Q: The target is an archaeal YkgJ family cysteine cluster protein: MKNTNSFFYCKYASQCFECCKETEMVLSNADILRIEKLGYKIQDFAFYEDGFFILKNINGHCVFLVNGKCSIYENRPEGCKYYPLIFDVENNSVVIDKDCPKRDKFNLNNYEYLKSHVLHFVFRLFKEKEERKKNKK

The starting minibinder is: RRVTFDSPGDDTPDYIIIAIDIVEEVLKRNGFDPDDEALLSLLSKEALKLLFESASSGDSNSELIAVLDDVLSEAIKRLKQ

Here is the predicted structure of the unmutated complex.
Amino acid sequence: MKNTNSFFYCKYASQCFECCKETEMVLSNADILRIEKLGYKIQDFAFYEDGFFILKNINGHCVFLVNGKCSIYENRPEGCKYYPLIFDVENNSVVIDKDCPKRDKFNLNNYEYLKSHVLHFVFRLFKEKEERKKNKK
Amino acid sequence: RRVTFDSPGDDTPDYIIIAIDIVEEVLKRNGFDPDDEALLSLLSKEALKLLFESASSGDSNSELIAVLDDVLSEAIKRLKQ
């Protein structure tokens, strides 16, 4: 049941979906295209804010949370594949989100192999934000 | 609750903006597409580290470009293997 080295495996996922409530997950262009290929329109799952596309909530939870499960799990946003690992912008560091209710059950030292993946993903998100704000052809 | 960043703010931090610009410049001057995902993946961690440390130390952009040129050259050699 172990996931690949490139994703965070949360052993509480069968019992806990608190991370899918009131999400603030930023989507890459690749995330958007992958989800659109499933048949969704961008306006159904994302809203635009200050250069970012952000995953929508409906009734206080992720638009894709259906019956306590992610309806697009195998195609979930890349940030969801790393959560609860997130980027601390002020300190240029990968941290465990203090808002994860299981945060004390995880030791960041066990996830050093994921830090470079999170950093690259975040770099890409900011690059896409800056490109959209420039509105280049 | 899922988030991507802690305290993202309204503006992209300067160290991130400069890191993006330098990585794009390094790719362009070496004849590569500045949007090449594989090459961006190779350079992004080192660029963010160098630029975050540079903001506190005052290193010049030309020194940082030289370091990234070396990183890219080594990575390309491995790909051509």

A: Every structure and every effect of a substitution here is inferred by computation, not measured.

Q: Binder Pro34 grazes target Lys127, and Ser41 rests against target His120. Is the Pro34Ala, Ser41Ile variant predicted to bind worse than the starting baseline?

A: Yes, worse. Ala34 still grazes Lys127, but Ile41 hardly reaches His120. A branched side chain may fit poorly there, or the loop may miss proline's stiffness.

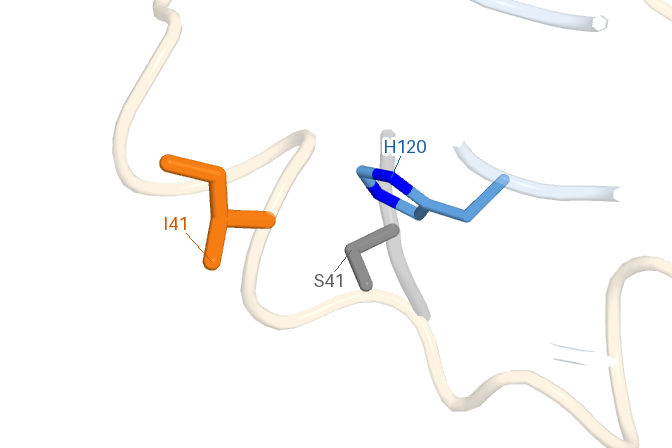
Ser41Ile beside target His120, with the old side chain gray, the new one orange and target residues blue. These views use one predicted model apiece and draw its polar contacts as dashes; only those that persist from model to model count as bonds in the text.

Q: Next come Arg1Ala and Pro34Tyr, where binder Arg1 forms salt bridges with target Glu24 and Asp99. True or false: this variant would outperform the baseline in predicted binding.

A: False, it would underperform. The salt bridges go, binder Arg2 loses target Met25 and Cys80, and Tyr34 finds no lasting partner. A looser N-terminus may contribute.

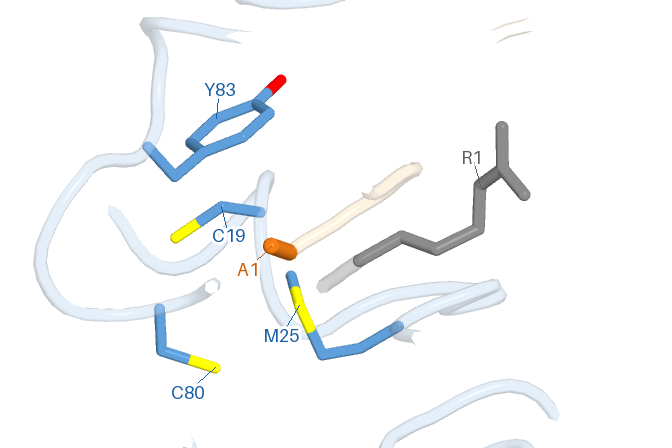
Arg1Ala with target Cys19, Met25, Cys80 and Tyr83, the old binder overlaid on the new pose.

Q: Binder Ser44 contacts target Phe123, and binder Phe52 lies against target Asn91 and Asn92. Is predicted binding enhanced by Ser44Leu with Phe52Lys?

A: No, greatly diminished. No reliable complex emerges, so contacts cannot say whether added bulk or the lost ring matters more.

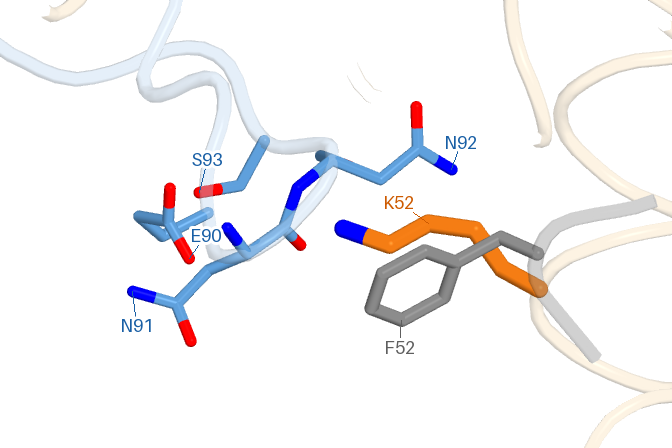
Phe52Lys, overlaid on the earlier pose, near target Glu90, Asn91 and Asn92.

Q: What is the expected outcome of Arg1Asp with Ala19Ile? Binder Arg1 pairs with target acids, while Ala19 skims target Phe123.

A: Probably diminished binding. Asp1 sits near target Glu22 and Asp99, suggesting repulsion. Ile19 packs against Phe123, but binder Val23 loses that contact.

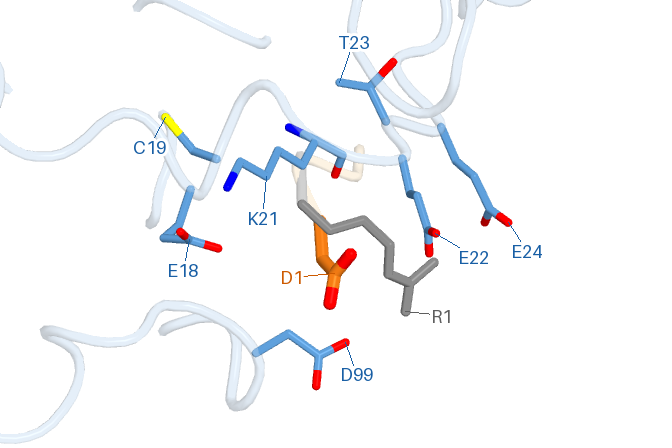
Arg1Asp with target Lys21, Glu22, Glu24 and Asp99.

Q: Binder Phe5 nestles among target Val26, Phe52, Phe87, Val89, Val122, Leu125 and Phe126, and Asp10's backbone bonds to target Lys129. True or false: with Phe5Val and Asp10Glu, predicted binding falls below the baseline.

A: False; it binds about as well. Val5 keeps Val122 and Phe126, Glu10 keeps the backbone bond, and binder Thr4 gains target Phe121 and Leu125, perhaps compensating. The baseline stays.

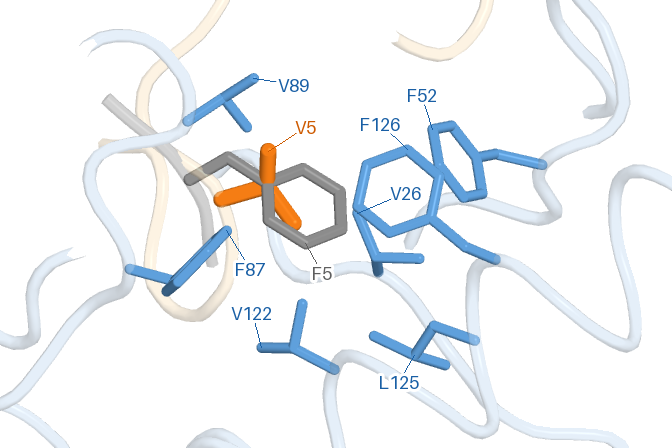
Phe5Val among target Val26, Phe87, Val122, Leu125 and Phe126.

Q: Binder Ile20 packs against target Phe123, Phe126 and Lys127, and Ser41 against target His120. Is the Ile20Glu, Ser41Leu variant expected to bind worse?

A: Yes, far worse, with no dependable pose. Burying a charge against aromatic rings is a plausible cause, though Leu41 may contribute.

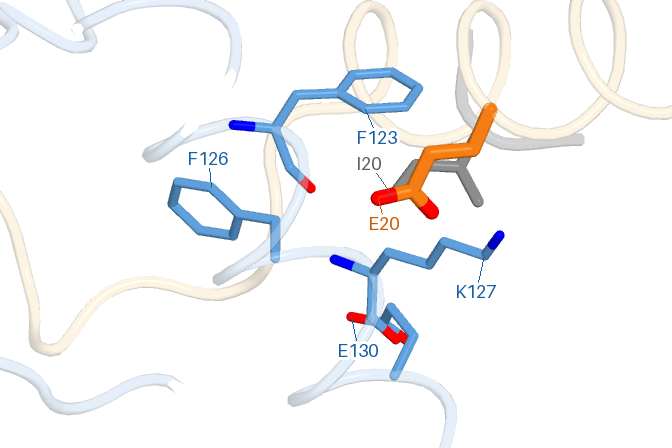
Ile20Glu with target Phe123, Phe126, Lys127 and Glu130.

Q: Binder Glu37 hydrogen-bonds to target His120 and pairs with Arg124, while binder Leu40 touches target Lys127. True or false: Glu37Gln with Leu40Gly would beat the baseline in the predictions.

A: False, it would fall far short. Neither new residue holds on to the target. Glutamine cannot form the salt bridge, and glycine removes packing and may weaken the second helix.

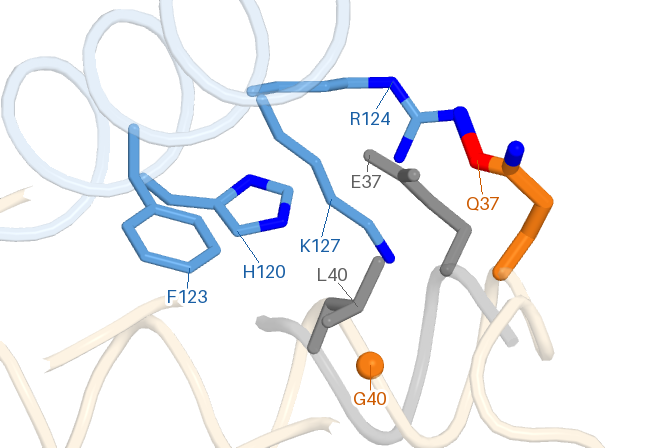
Glu37Gln and Leu40Gly with target His120, Phe123, Arg124 and Lys127.

Q: Binder Pro13 touches target Val89, and Val23 touches target Phe123. Do Pro13Ala and Val23His enhance modelled binding?

A: No, they sharply diminish it, leaving the binder's placement uncertain. The larger, polar histidine may suit Phe123 poorly, but its effect is not isolated.

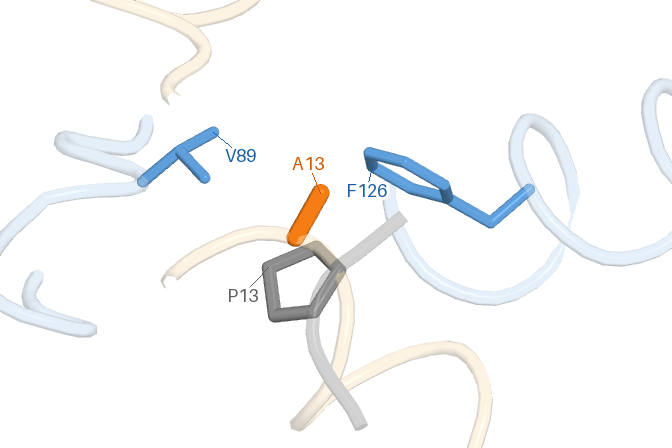
Pro13Ala near target Val89 and Phe126.

Q: Binder Gly9 has no lasting contact, while Thr12 touches target Phe126 and hydrogen-bonds to Lys129 and Glu130. What is expected from Gly9Ser with Thr12Ala?

A: Probably weaker binding. Ser9 only brushes target Glu49 and Asp50. Ala12 keeps Phe126 but lacks the hydroxyl for those hydrogen bonds, a likely cost.

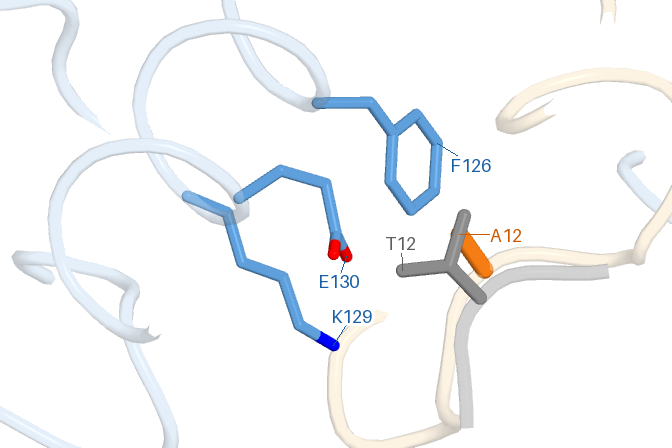
Thr12Ala with target Phe126, Lys129 and Glu130.

Q: Binder Arg1 holds its salt bridges, and Ser44 meets target Phe123. True or false: with Arg1Met and Ser44Trp, predicted binding no longer matches the baseline.

A: True, it binds less well. Met1 takes the site by target Cys19, Met25, Cys80 and Tyr83, while binder Arg2 leaves Cys19 and pairs with target Asp99. Trp44 touches target His120 and Phe123. The shifted terminus may offset that packing.

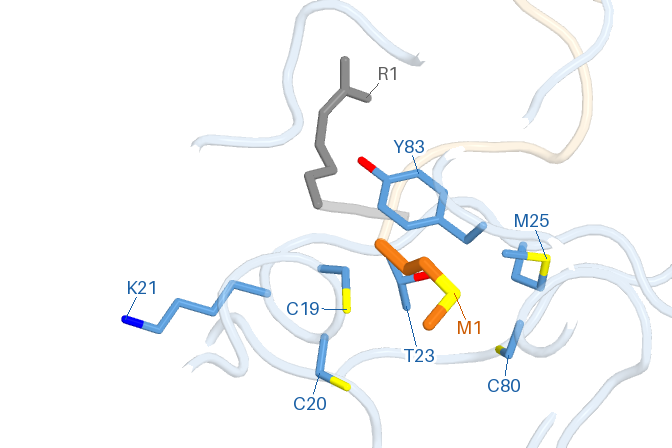
Arg1Met with target Cys19, Met25, Cys80 and Tyr83.

Q: Binder Ala19 skims target Phe123, and Ile20 sits against Phe123, Phe126 and Lys127. Is the Ala19Pro, Ile20Pro variant predicted to bind worse?

A: Yes, much worse, without a trustworthy pose. Prolines cannot donate backbone hydrogen bonds, so the pair probably breaks the first helix.

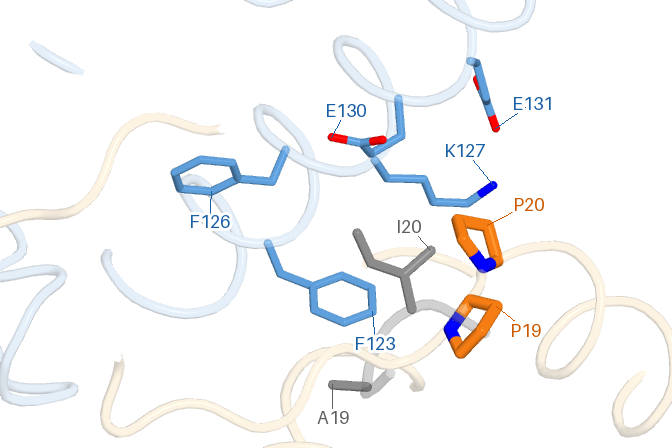
Ala19Pro and Ile20Pro, overlaid on the earlier pose, near target Phe123, Phe126 and Lys127.

Q: Binder Pro13 contacts target Val89, and Ile16 contacts target Phe126. True or false: Pro13Gly with Ile16Val would outperform the baseline in computed binding.

A: False, the two would roughly tie, so the baseline stays. Gly13 gives up Val89, but Val16 reaches both Phe123 and Phe126, apparently preserving enough hydrophobic contact.

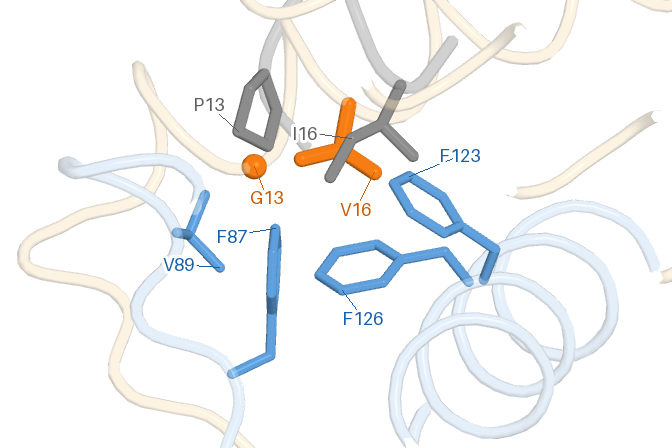
Pro13Gly and Ile16Val with target Phe87, Val89, Phe123 and Phe126.

Q: Binder Asp10 lies near target Asp50 and bonds to Lys129, while Ile20 spans target Phe123, Phe126 and Lys127. Is predicted binding enhanced by Asp10Tyr with Ile20Val?

A: No, diminished. Tyr10 keeps the bond and gains target Phe52, but the shorter Val20 misses Phe126. The binder's second helix also loses contacts with target His120 and Phe123, suggesting poorer seating.

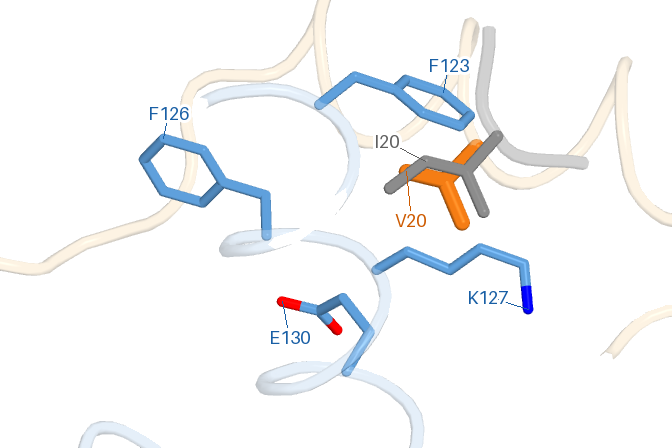
Ile20Val with target Phe123, Phe126, Lys127 and Glu130.

Q: Binder Arg1 pairs with target Glu24 and Asp99, and Thr4 contacts target Val26 and Phe87's backbone. What is the expected outcome of Arg1Ser with Thr4Pro?

A: Probably improved binding, making this the new baseline. Ser1 hydrogen-bonds to Asp99. Pro4 keeps the Phe87 bond and packs against target Met25, Val26, Phe121 and Leu125. Its ring may fill that hydrophobic patch and stiffen the loop, though neither substitution appears alone.

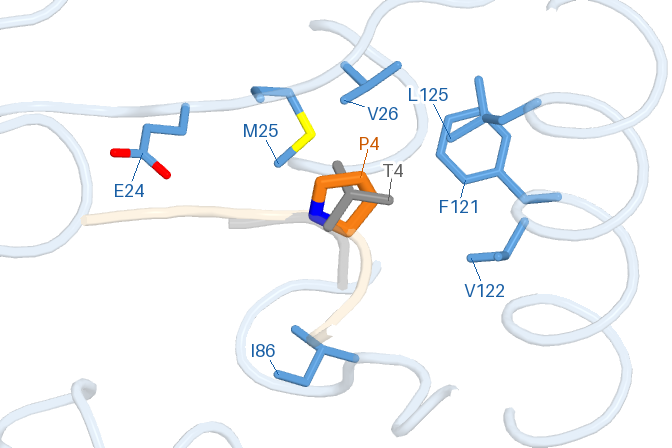
Thr4Pro with target Met25, Val26, Phe121 and Leu125.

Q: Binder Ile16 touches target Phe126, and Ala19 skims target Phe123. True or false: with Ile16Val and Ala19Val, predicted binding drops below this baseline.

A: True, far below. Both valines reach Phe123, but binder Glu37 loses its links to target His120 and Arg124, and Ser1 loses target Asp99. Val16 appeared in an earlier tie, so crowding at position 19 is the likelier, though unproven, cause.

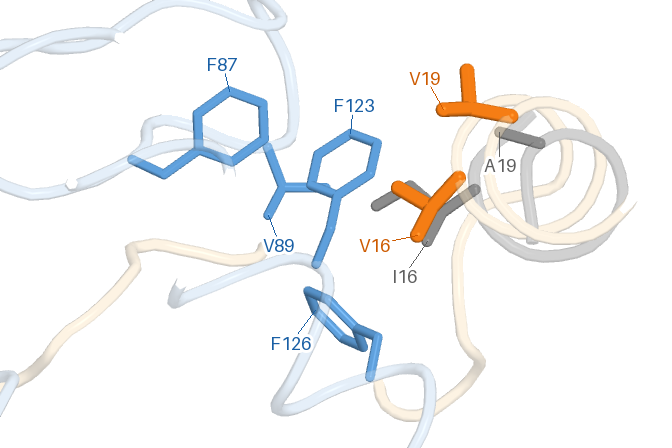
Ile16Val and Ala19Val with target Phe87, Val89, Phe123 and Phe126.

Q: Binder Asp10's backbone bonds to target Lys129, and Ile16 leans on target Phe126. Is the Asp10Lys, Ile16Gly variant expected to bind worse?

A: Yes, far worse. Lys10 loses the bond, Gly16 merely grazes target Phe123, and binder Ile20 and Val23 shed aromatic contacts. Glycine probably leaves a gap and loosens the helix.

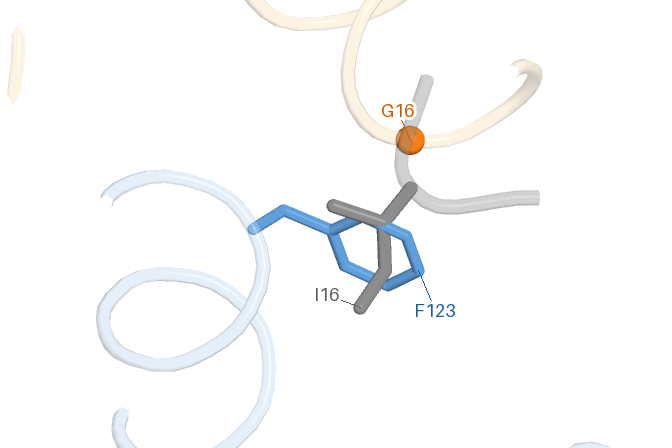
Ile16Gly near target Phe123, the old binder overlaid on the new pose.

Q: Binder Asp6 makes backbone bonds with target Phe87 and Val89, and Pro8 touches target Glu90. True or false: Asp6Arg with Pro8Glu would surpass the baseline in predicted binding.

A: True, it would, and it becomes the baseline. Arg6 keeps those bonds, packs against target Ile86 and forms salt bridges with Asp97 and Asp99. Glu8's backbone bonds to Glu90 despite their like charges, and binder Ser7 bonds there too. Positive charge plausibly suits this acidic patch, though the credit may be shared.

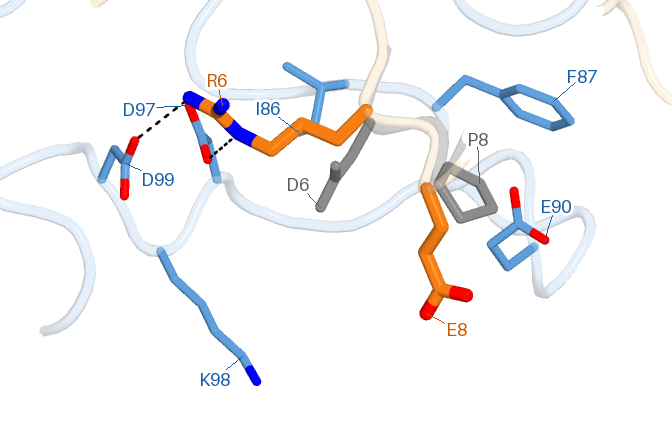
Asp6Arg and Pro8Glu with target Ile86, Glu90, Asp97 and Asp99.

Q: Binder Ser41 touches and hydrogen-bonds with target His120, while Ile65 has no stable target contact. Do Ser41Ala and Ile65Lys enhance predicted binding?

A: No, they diminish it. Ala41 scarcely meets His120, and binder Lys45 and Phe52 lose contacts, suggesting that the second helix shifts. Lys65 stays off the target but could disturb the fold.

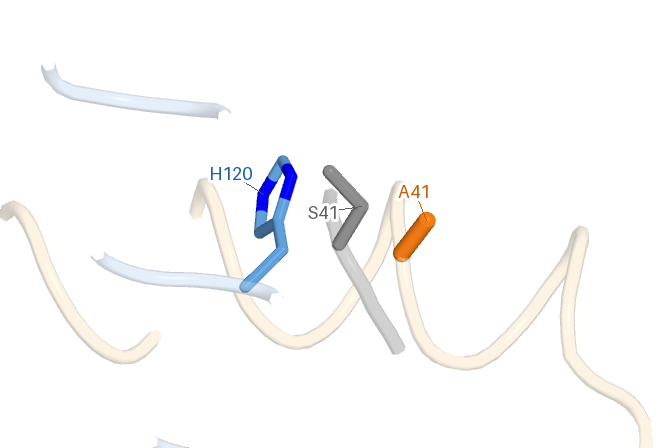
Ser41Ala beside target His120.

Q: Binder Phe5 fills its hydrophobic pocket, and binder Glu24 pairs with target Lys127. What is expected from Phe5Asn with Glu24Lys?

A: Probably much weaker binding, with no credible pose. Asparagine brings a polar group to a greasy site, and lysine turns attraction into likely repulsion. Either could be responsible.

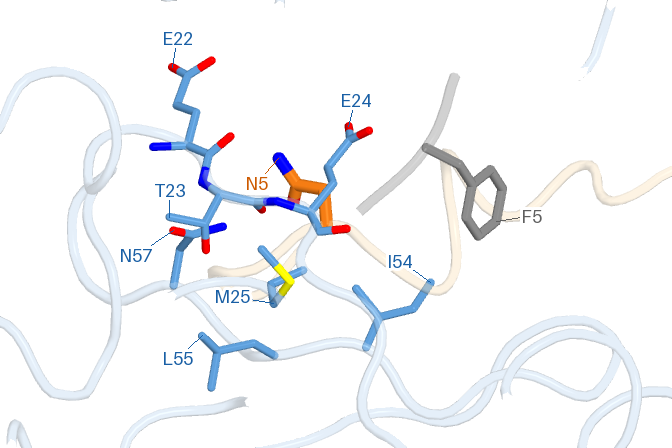
Phe5Asn, overlaid on the earlier pose, with target Glu22, Thr23, Glu24 and Met25.

Q: Which design comes out best?

A: The one carrying Arg1Ser, Thr4Pro, Asp6Arg and Pro8Glu, predicted to bind better than the start: SRVPFRSEGDDTPDYIIIAIDIVEEVLKRNGFDPDDEALLSLLSKEALKLLFESASSGDSNSELIAVLDDVLSEAIKRLKQ

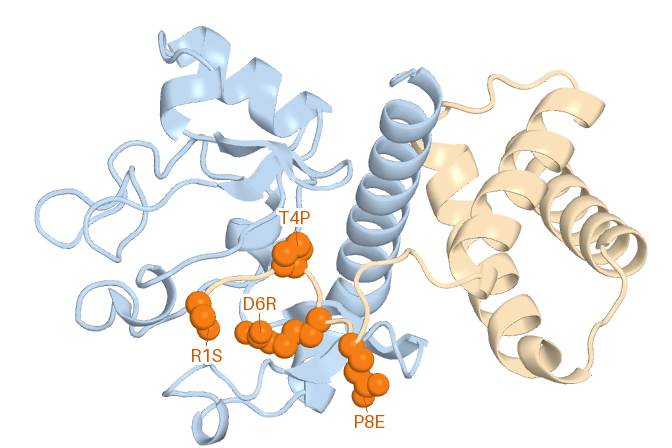
The final complex, with the target pale blue, the binder pale orange and the changed side chains as orange spheres.

Q: What does this target want from a binder?

A: The predictions favor an extended N-terminal loop that bonds to the target's backbone, with Arg2 against target Cys19, Met25, Cys80 and Tyr83. They favor proline at binder position 4, a hydrophobic residue at 5, and arginine at 6 facing target Asp97 and Asp99. Ser1 and Glu8 accompany those gains.

Along the target's helix, they favor aliphatic side chains at binder positions 16, 20 and 23 against target Phe123 and Phe126, with a small residue at 19. Around these, they favor keeping Thr12's hydroxyl, Glu24 and Leu40 by target Lys127, and Glu37 and Ser41 by target His120.

Since every variant pairs substitutions, individual preferences remain inferences. The predictions argue against proline or glycine in the contacting helices, polar or charged groups at hydrophobic sites, and extra bulk at binder positions 19, 41 and 44.